The binder covered a mixed surface on a DUF424 domain-containing protein from Sulfolobaceae. Strands and a neighboring helix supplied a patch of hydrophobic side chains, bordered by charged residues and short loops.

Target sequence: MKVSLNIIRREGYVFVNICEPELIGKTFKEGEVNLVINKEFYEGQEVSLDYAFSLLDEANVVSIVGNKIIEEAVKRGFLKEEGVISIQGVKFAQIYNM

Starting antibody Fv: VH: QVQLQESGPGLVKPSETLSLTCTVSGFSDELLIIHWVRQAPGKGLEWLGVIDPNGNTNYNTPFTSRLTISVDTSKNQFSLKLSSVTAADTAVYYCARERLIYLEHWGQGTLVTVSS VL: EIVLTQSPDFQSVTPKEKVTITCRASQSLRNKLHWYQQKPDQSPKLLIKHATTLHSGIPSRFSGSGSGTDFTLTINSLEAEDAATYYCQQSYSSPLTFGQGTKLEIK

Computed backbone of the complex, before any changes:
């Protein structure tokens, strides 16, 4: 599968944002929690999932949005289920390599 | 493995525009962020600038008025144009592919001589 | 912009010796410091990324250490093929900058 990959660099930190392309620009709300999938943060180049996953341990912060991506990341051991947030059925997680 | 090949004229006259192309191959569904770096004979490495696949650029300060970096994503070709050249612009010019923040793959380089 | 100062500029070395090259930054880079090797008439080649991580395919005699402002590249048992110029490069902030280079020659 292909995913959207966006890289942001700020003050010596590298942020890698990975998103299923169809979710970009949407907002999901559940109670007091909003998941805003901002184009500025998430719209990037479409790359293979394997390529995106090869970057997970080289970034300072990774943000991942999408059920298929999150399910595969858990399956491969990049994420624990306990770290996954679901908002209106949309899964989101972060990895910190500080 | 990603491969980069620089091409262009080896000789450019003073005051004219230096024009080079970097052709990138050996990748599939990967991010291509391309840097240009030059090296005058017997000198160190000098960073010129970078371009992403969307055409966003960042140039080293001394070159902002003379340098244009561009991309043709349909051909995976990246171009460098440096205007108003002098003998000080004589160098080997490299293109290099960034993996996140380090330059993982380099082309073999092409020498450009600025001479009458 | 961030200035990288390498030491020494030049070193004549004997095979099998341990060689140490330093890179000092004008401000903290955390670990955003990378090392390259350039043999005569060749393009630079990545050796060490993120100050300490050996790049794939690089011999284990190469190692990197340091963080912040002081970084070291070590060659633990120099081989003749290691005669080259070595550059540090920071990716902490734009513009990217390189050290002035350290040339190693074999006695």
């Amino acid at each position: 599968m292909k995913v959207s990959l966006n890289i942001i660099r700020r003050e010596g930190y590298v942020f890698v944002n990975i998103c299923e392309p169809e979710l970009i620009g949407k907002t999901f709300k559940e109670g007091e929690v909003n998941l805003v999938i901002n184009k500025e943060f998430y719209e990037g180049q479409e790359v293979s999932l394997d390529y995106a996953f090869s970057l997970l341990d080289e970034a300072n912060v990774v943000s991942i949005v999408g059920n298929k991506i999150i399910e595969e990341a858990v399956k491969r051991g990049f994420l624990k289920e306990e770290g996954v947030i679901s908002i209106q059925g949309v899964k989101f997680a972060q990895i910190y390599n500080m | 493995q990603v491969q980069l090949q620089e091409s262009g004229p080896g000789l450019v006259k003073p005051s004219e525009t230096l024009s080079l192309t970097c052709t990138v191959s050996g990748f599939s569904d990967e991010l291509l962020i391309i840097h240009w770096v030059r090296q005058a004979p017997g000198k160190g490495l000098e960073w010129l600038g970078v371009i992403d696949p969307n055409g966003n650029t960042n140039y080293n300060t001394p070159f902002t008025s003379r340098l244009t970096i561009s991309v043709d994503t349909s051909k995976n070709q990246f171009s460098l144009k440096l205007s108003s050249v002098t003998a000080a612009d004589t160098a080997v010019y490299y293109c290099a592919r960034e993996r996140l923040i380090y330059l993982e793959h380099w082309g073999q380089g092409t020498l450009v001589t600025v001479s009458s | 912009e961030i200035v990288l100062t390498q030491s020494p500029d030049f070193q004549s070395v004997t095979p099998k010796e341990k060689v140490t090259i330093t890179c000092r930054a004008s401000q903290s880079l955390r670990n955003k410091l990378h090392w390259y090797q350039q043999k005569p008439d060749q393009s630079p080649k990545l050796l060490i990324k993120h100050a300490t991580t050996l790049h794939s395919g690089i011999p284990s005699r190469f190692s990197g250490s340091g963080s912040g402002t002081d970084f070291t590249l070590t060659i633990n048992s120099l081989e003749a093929e290691d005669a080259a110029t070595y550059y540090c490069q920071q990716s902490y902030s734009s513009p990217l900058t390189f050290g002035q280079g350290t040339k190693l020659e074999i006695k």

Every structure and outcome here reflects how a predictive model saw the interface, and none was measured in a laboratory. Binder residues are marked VH or VL, and unmarked residues belong to the target. Numbering is sequential along each chain and follows no antibody scheme.

## Round 1: VH D29M

In CDR-H1, VH Asp29 formed a salt bridge with Lys2, lay against Val47 and Ser48, and shared a backbone hydrogen bond with Ser48. Swapping it for methionine gave a poorer predicted binder. The new residue held no steady contact, and packing of VH Glu30 on Tyr51 and VH Leu100 on Val14 also disappeared. The cost probably came from this part of the loop letting go, main chain included.

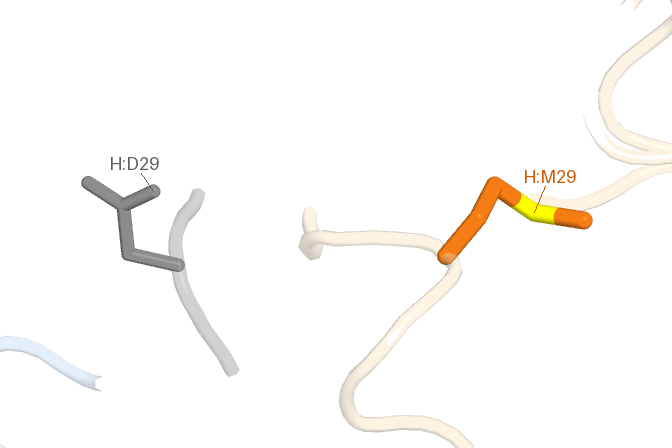
VH D29M, with the old binder laid onto the new pose, the old side chain gray and the new one orange; target residues, blue in close-ups, were too distant to draw. Here and below, any dashes link polar atoms that lie close in one sampled model; the description keeps to bonds found in a majority of the models.

## Round 2: VH E30S

Serine replaced VH Glu30, which rested against Tyr51 on the target helix. The swap was computed to be unfavorable. Serine still touched Tyr51, so the contacts did not explain the decline.

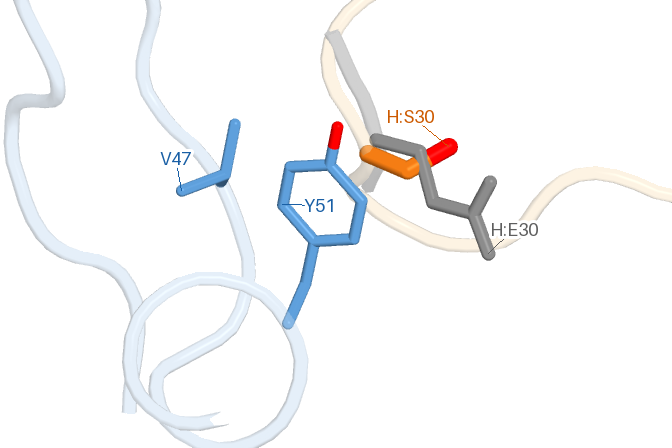
VH E30S beside target Val47 and Tyr51.

## Round 3: VL K32Y

VL Lys32, in CDR-L1, packed against Gly12 and hydrogen-bonded to Asn60. Tyrosine here left the modelled interaction about as strong as before. It kept those contacts, reached Tyr13 and Val14, and bonded to the Gly12 backbone. However, VH Ile101 lost its packing on Arg9 and Val14, and VL Tyr92 its bond to Glu11, so gains and losses may have cancelled. The starting design remained the incumbent, the best so far.

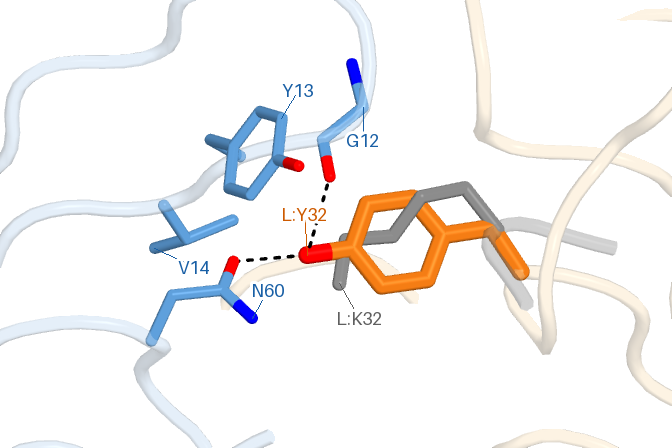
VL K32Y with target Gly12, Tyr13, Val14 and Asn60.

## Round 4: VH L100D

VH Leu100, in CDR-H3, sat among Ile7, Val14, Leu55 and Glu58, with its backbone bonded to Arg9. The swap to aspartate was predicted to be damaging. Aspartate only grazed the helix, the binder shifted, and VH Asp29 lost its hold on Lys2 and Val47. A carboxylate probably suited this site poorly, since it would have to shed water among hydrophobic groups while approaching the like charge of Glu58.

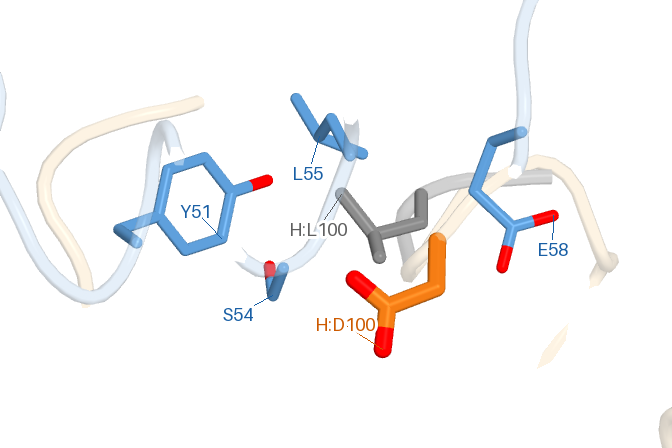
VH L100D, with the old binder laid onto the new pose, near target Tyr51, Ser54, Leu55 and Glu58.

## Round 5: VH I101G

The next CDR-H3 residue, VH Ile101, leaned on Arg9 and Val14. With glycine in its place, the modelled interaction got stronger, and this design became the incumbent. Glycine scarcely reached Arg9, and VH Leu100 lost contact with Val14, so added packing could not account for the gain. Perhaps isoleucine, which branches close to the backbone, had fitted awkwardly.

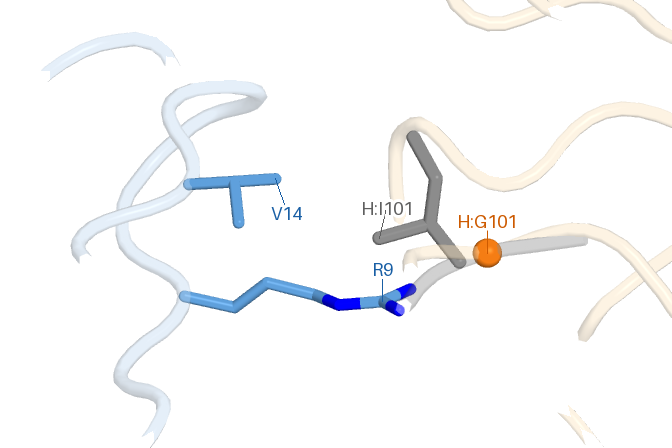
VH I101G next to target Arg9 and Val14.

## Round 6: VH L31P

Proline replaced VH Leu31, a CDR-H1 residue nestled among Leu5, Ile7, Gln45 and Tyr51. The result was a far poorer predicted binder. Proline retained only Tyr51, and the backbone bond between VH Asp29 and Ser48 was among the other losses. Its compact ring likely could not fill the space that leucine had occupied between strands and helix.

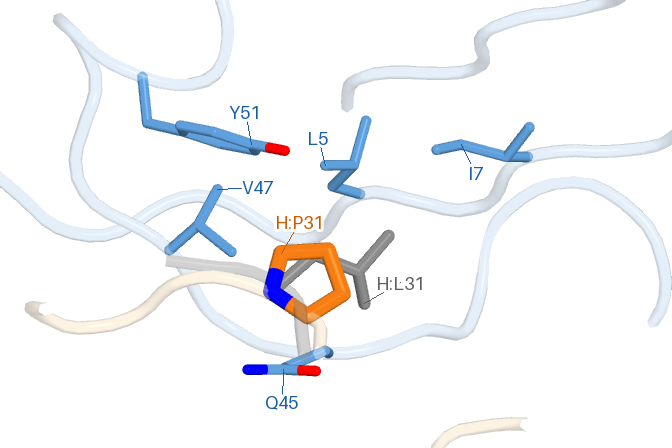
VH L31P among target Leu5, Ile7, Gln45, Val47 and Tyr51.

## Round 7: VH E98Q

VH Glu98, in CDR-H3, formed a salt bridge with Arg9. Glutamine, similar in size but uncharged, was computed to be strongly unfavorable. The model could no longer place the binder with confidence, leaving no reliable contacts to interpret. The charge pair may have helped to orient the loop in this incumbent.

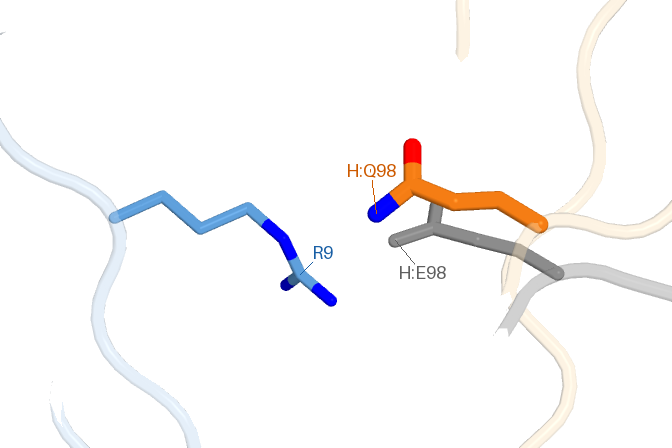
VH E98Q and target Arg9.

## Round 8: VH P53H

In CDR-H2, VH Pro53 lay against Gln45. Histidine was predicted to be tolerated, without enough benefit to be kept. It also packed against Gln45, while the VH Leu32 backbone gained a hydrogen bond to that residue and VL His50 lost contact with Glu58. The proline ring appeared dispensable.

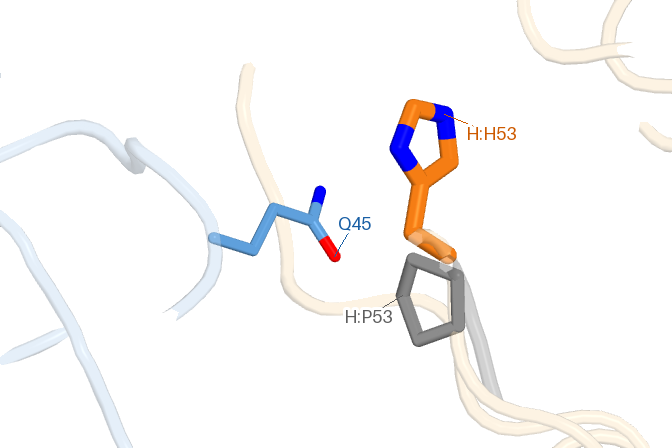
VH P53H beside target Gln45.

## Round 9: VL S91Y

VL Ser91, in CDR-L3, made only glancing contact with Arg9. A swap to tyrosine was expected neither to help nor to hurt, and the incumbent stood. The larger side chain still just brushed Arg9, apparently finding no useful surface. VL Lys49, in the framework, and VL His50 both lost contact with Glu58, which suggested that those interactions mattered little.

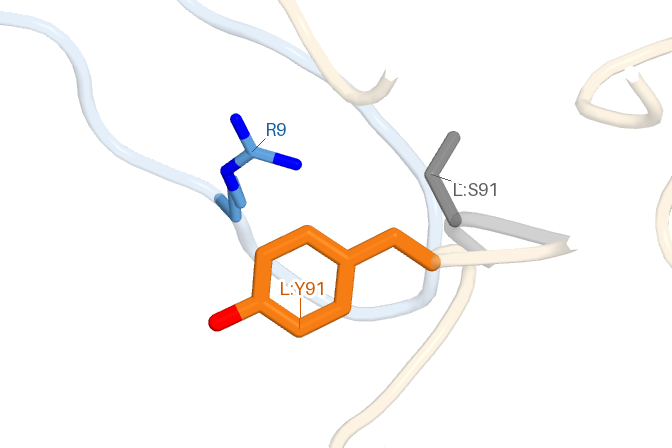
VL S91Y near target Arg9.

## Round 10: VH D29E

Glutamate lengthened the side chain of VH Asp29, the partner of Lys2, Val47 and Ser48. Predicted binding was essentially unchanged, and aspartate stayed. The salt bridge, packing and backbone bond all survived, so the site seemed able to absorb an extra methylene group.

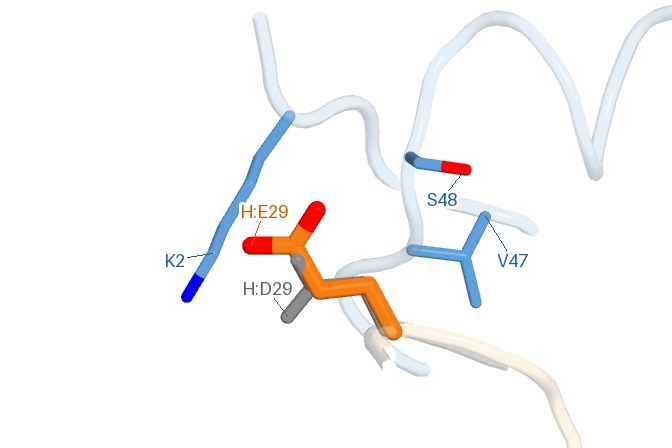
VH D29E with target Lys2, Val47 and Ser48.

## Round 11: VL K32T

In this incumbent, VL Lys32 contacted the target only through its hydrogen bond to Asn60. Threonine was computed to be neutral and was not carried forward. It gave up that bond but packed against Gly12, whose backbone also gained a bond from VL Arg30. One modest set of contacts had probably been traded for another.

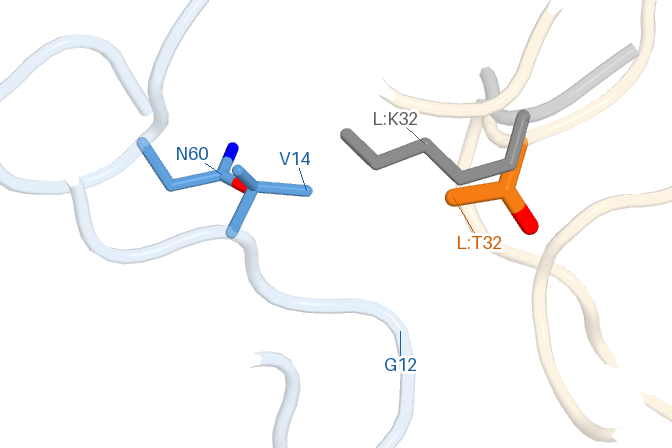
VL K32T alongside target Gly12, Val14 and Asn60.

## Round 12: VH P53G

Glycine replaced VH Pro53, removing the ring that rested on Gln45. This swap was predicted to be advantageous and joined VH I101G in the incumbent. Glycine hardly touched Gln45, but the VH Leu32 backbone bonded to it, while VL Lys49 lost its salt bridge with Glu58. Histidine had produced the same new bond without a benefit, so glycine's small size or backbone freedom may have made the difference.

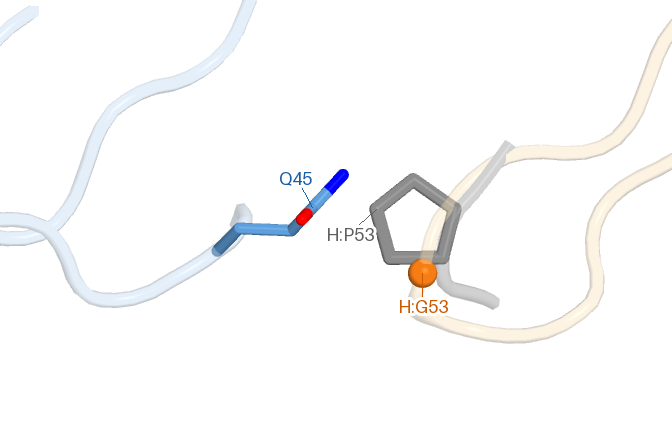
VH P53G next to target Gln45.

## Round 13: VH L31P

VH Leu31 still contacted Leu5, Ile7, Gln45 and Tyr51 when proline was tried in the new incumbent. The modelled interaction got much weaker. Proline reached Leu5, Val47 and Tyr51, and VH Arg99 came away from Leu55. Both proline variants lacked leucine's contacts with Ile7 and Gln45, pointing to lost reach as a likely cause, perhaps compounded by a constrained backbone.

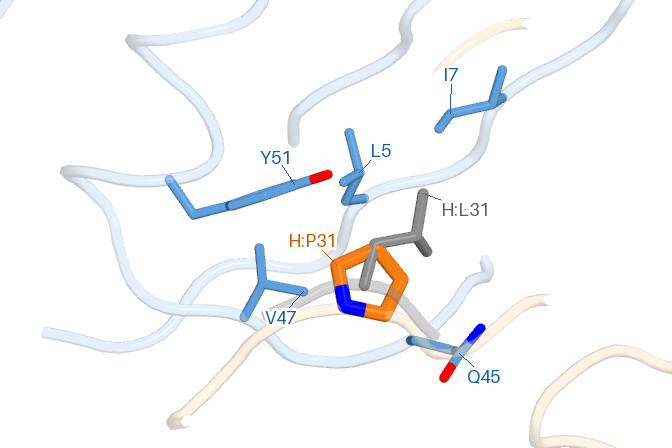
VH L31P with target Leu5, Ile7, Gln45, Val47 and Tyr51.

## Round 14: VL K32Y

Tyrosine again replaced VL Lys32, the hydrogen-bond partner of Asn60, now in a design carrying VH P53G+I101G. Here the swap was expected to hurt. Tyrosine kept the Asn60 bond, packed against Gly12 and Val14, and bonded to their backbones, so the contacts offered no clear reason. A swap that had been neutral in the starting design seemed to depend on its surroundings.

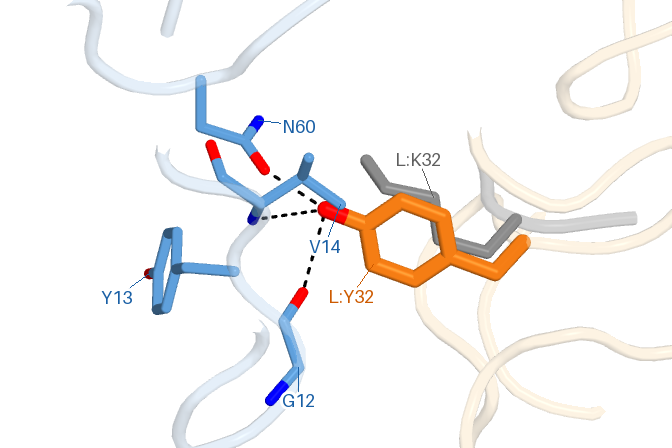
VL K32Y beside target Gly12, Tyr13, Val14 and Asn60.

## Round 15: VH D29G

Glycine removed the VH Asp29 side chain, which had paired with Lys2 and lain against Val47 and Ser48. The swap was predicted to be tolerated, though it did not displace the incumbent. The salt bridge and packing vanished, but backbone bonding to Ser48 persisted. Aspartate, glutamate and glycine all kept that link, whereas methionine had lost it, suggesting that the main chain mattered more than the charge.

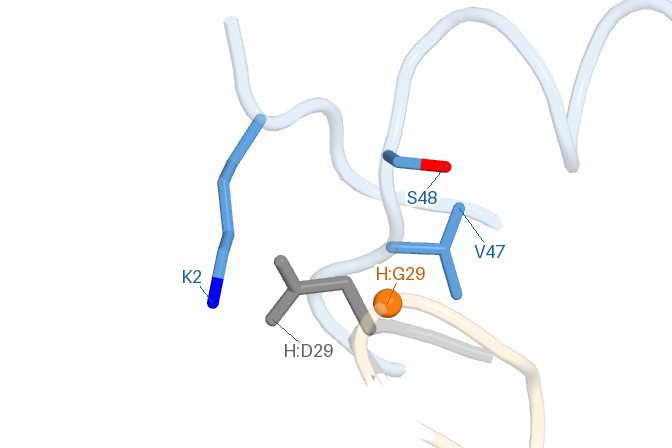
VH D29G near target Lys2, Val47 and Ser48.

## Round 16: VH G101W

Tryptophan took the place of VH Gly101, which only skimmed Arg9. It was computed to be highly unfavorable. The indole settled against Gly12, Tyr13 and Val14, and VL Lys32 lost its bond to Asn60. The bulky fused rings may have crowded the region where VL met the target.

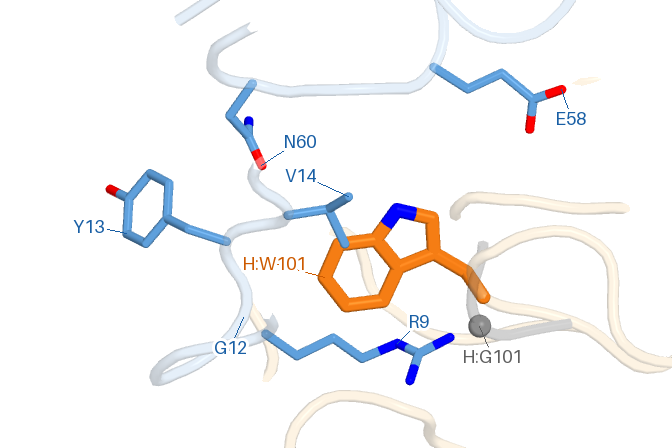
VH G101W among target Arg9, Gly12, Tyr13, Val14, Glu58 and Asn60.

## Round 17: VL Y92I

VL Tyr92, in CDR-L3, covered the loop residues Glu11 and Gly12 and hydrogen-bonded to the Glu11 backbone. Isoleucine made the design a poorer predicted binder. Only the Gly12 contact remained, probably because the shorter, nonpolar side chain lacked both the flat ring and the hydroxyl group.

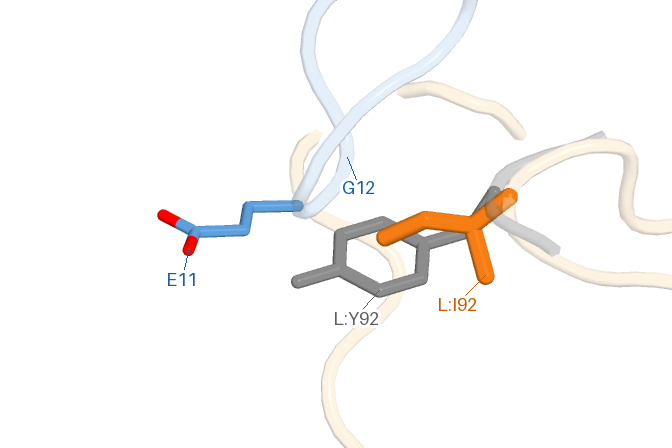
VL Y92I with target Glu11 and Gly12.

## Round 18: VH G101Y

Tyrosine took the place of VH Gly101, still in faint contact with Arg9. The design was a better predicted binder and became the incumbent. Tyrosine lay along Ile7, Ile8, Arg9 and Val14 and hydrogen-bonded to the Arg9 backbone. The VL Ser91 backbone also gained a bond to Arg9, while the VH Glu98 salt bridge disappeared. Tyrosine probably owed its advantage to its fit along this strand, which neither isoleucine nor tryptophan had achieved.

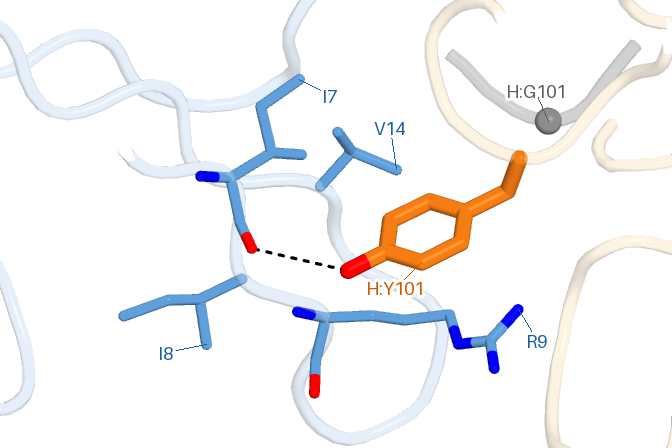
VH G101Y alongside target Ile7, Ile8, Arg9 and Val14.

## The resulting design

The best design overall carried VH P53G+I101Y, with VL unchanged. It was a far better predicted binder than the start, and its interface was modelled with confidence.

Final sequences: VH: QVQLQESGPGLVKPSETLSLTCTVSGFSDELLIIHWVRQAPGKGLEWLGVIDGNGNTNYNTPFTSRLTISVDTSKNQFSLKLSSVTAADTAVYYCARERLYYLEHWGQGTLVTVSS VL: EIVLTQSPDFQSVTPKEKVTITCRASQSLRNKLHWYQQKPDQSPKLLIKHATTLHSGIPSRFSGSGSGTDFTLTINSLEAEDAATYYCQQSYSSPLTFGQGTKLEIK

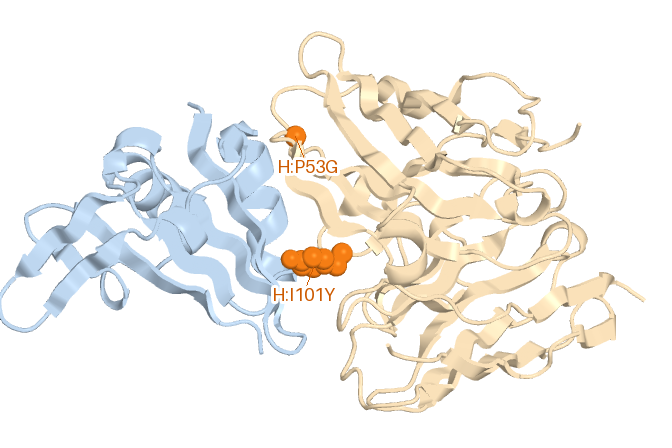
The whole final complex, with the target pale blue, the binder pale orange and the side chains that differ from the start as orange spheres.

## What the predictions favored

The predictions favored a hydrophobic center, with VH Leu31 and VH Leu100 spanning the strands and helix around Leu5, Ile7, Tyr51 and Leu55. At VH position 101 they preferred tyrosine, which combined packing with a bond to the target backbone, and at VH position 53 they preferred glycine.

Around this center, they favored VL Tyr92 against the Glu11 loop and a residue at VH position 29 that preserved the backbone bond to Ser48. VH Glu98 was strongly preferred to glutamine, although its salt bridge was absent from the final design, where the position was not retested. VH Arg97, VH Arg99 and VH Tyr102 supplied polar contacts to the helix but were never varied.

The swaps to avoid in VH were proline at 31, glutamine at 98 and tryptophan at 101, followed by methionine at 29, serine at 30 and aspartate at 100. In VL, isoleucine at 92 was disfavored, and tyrosine at 32 or 91 brought no predicted benefit, even where it touched more of the target.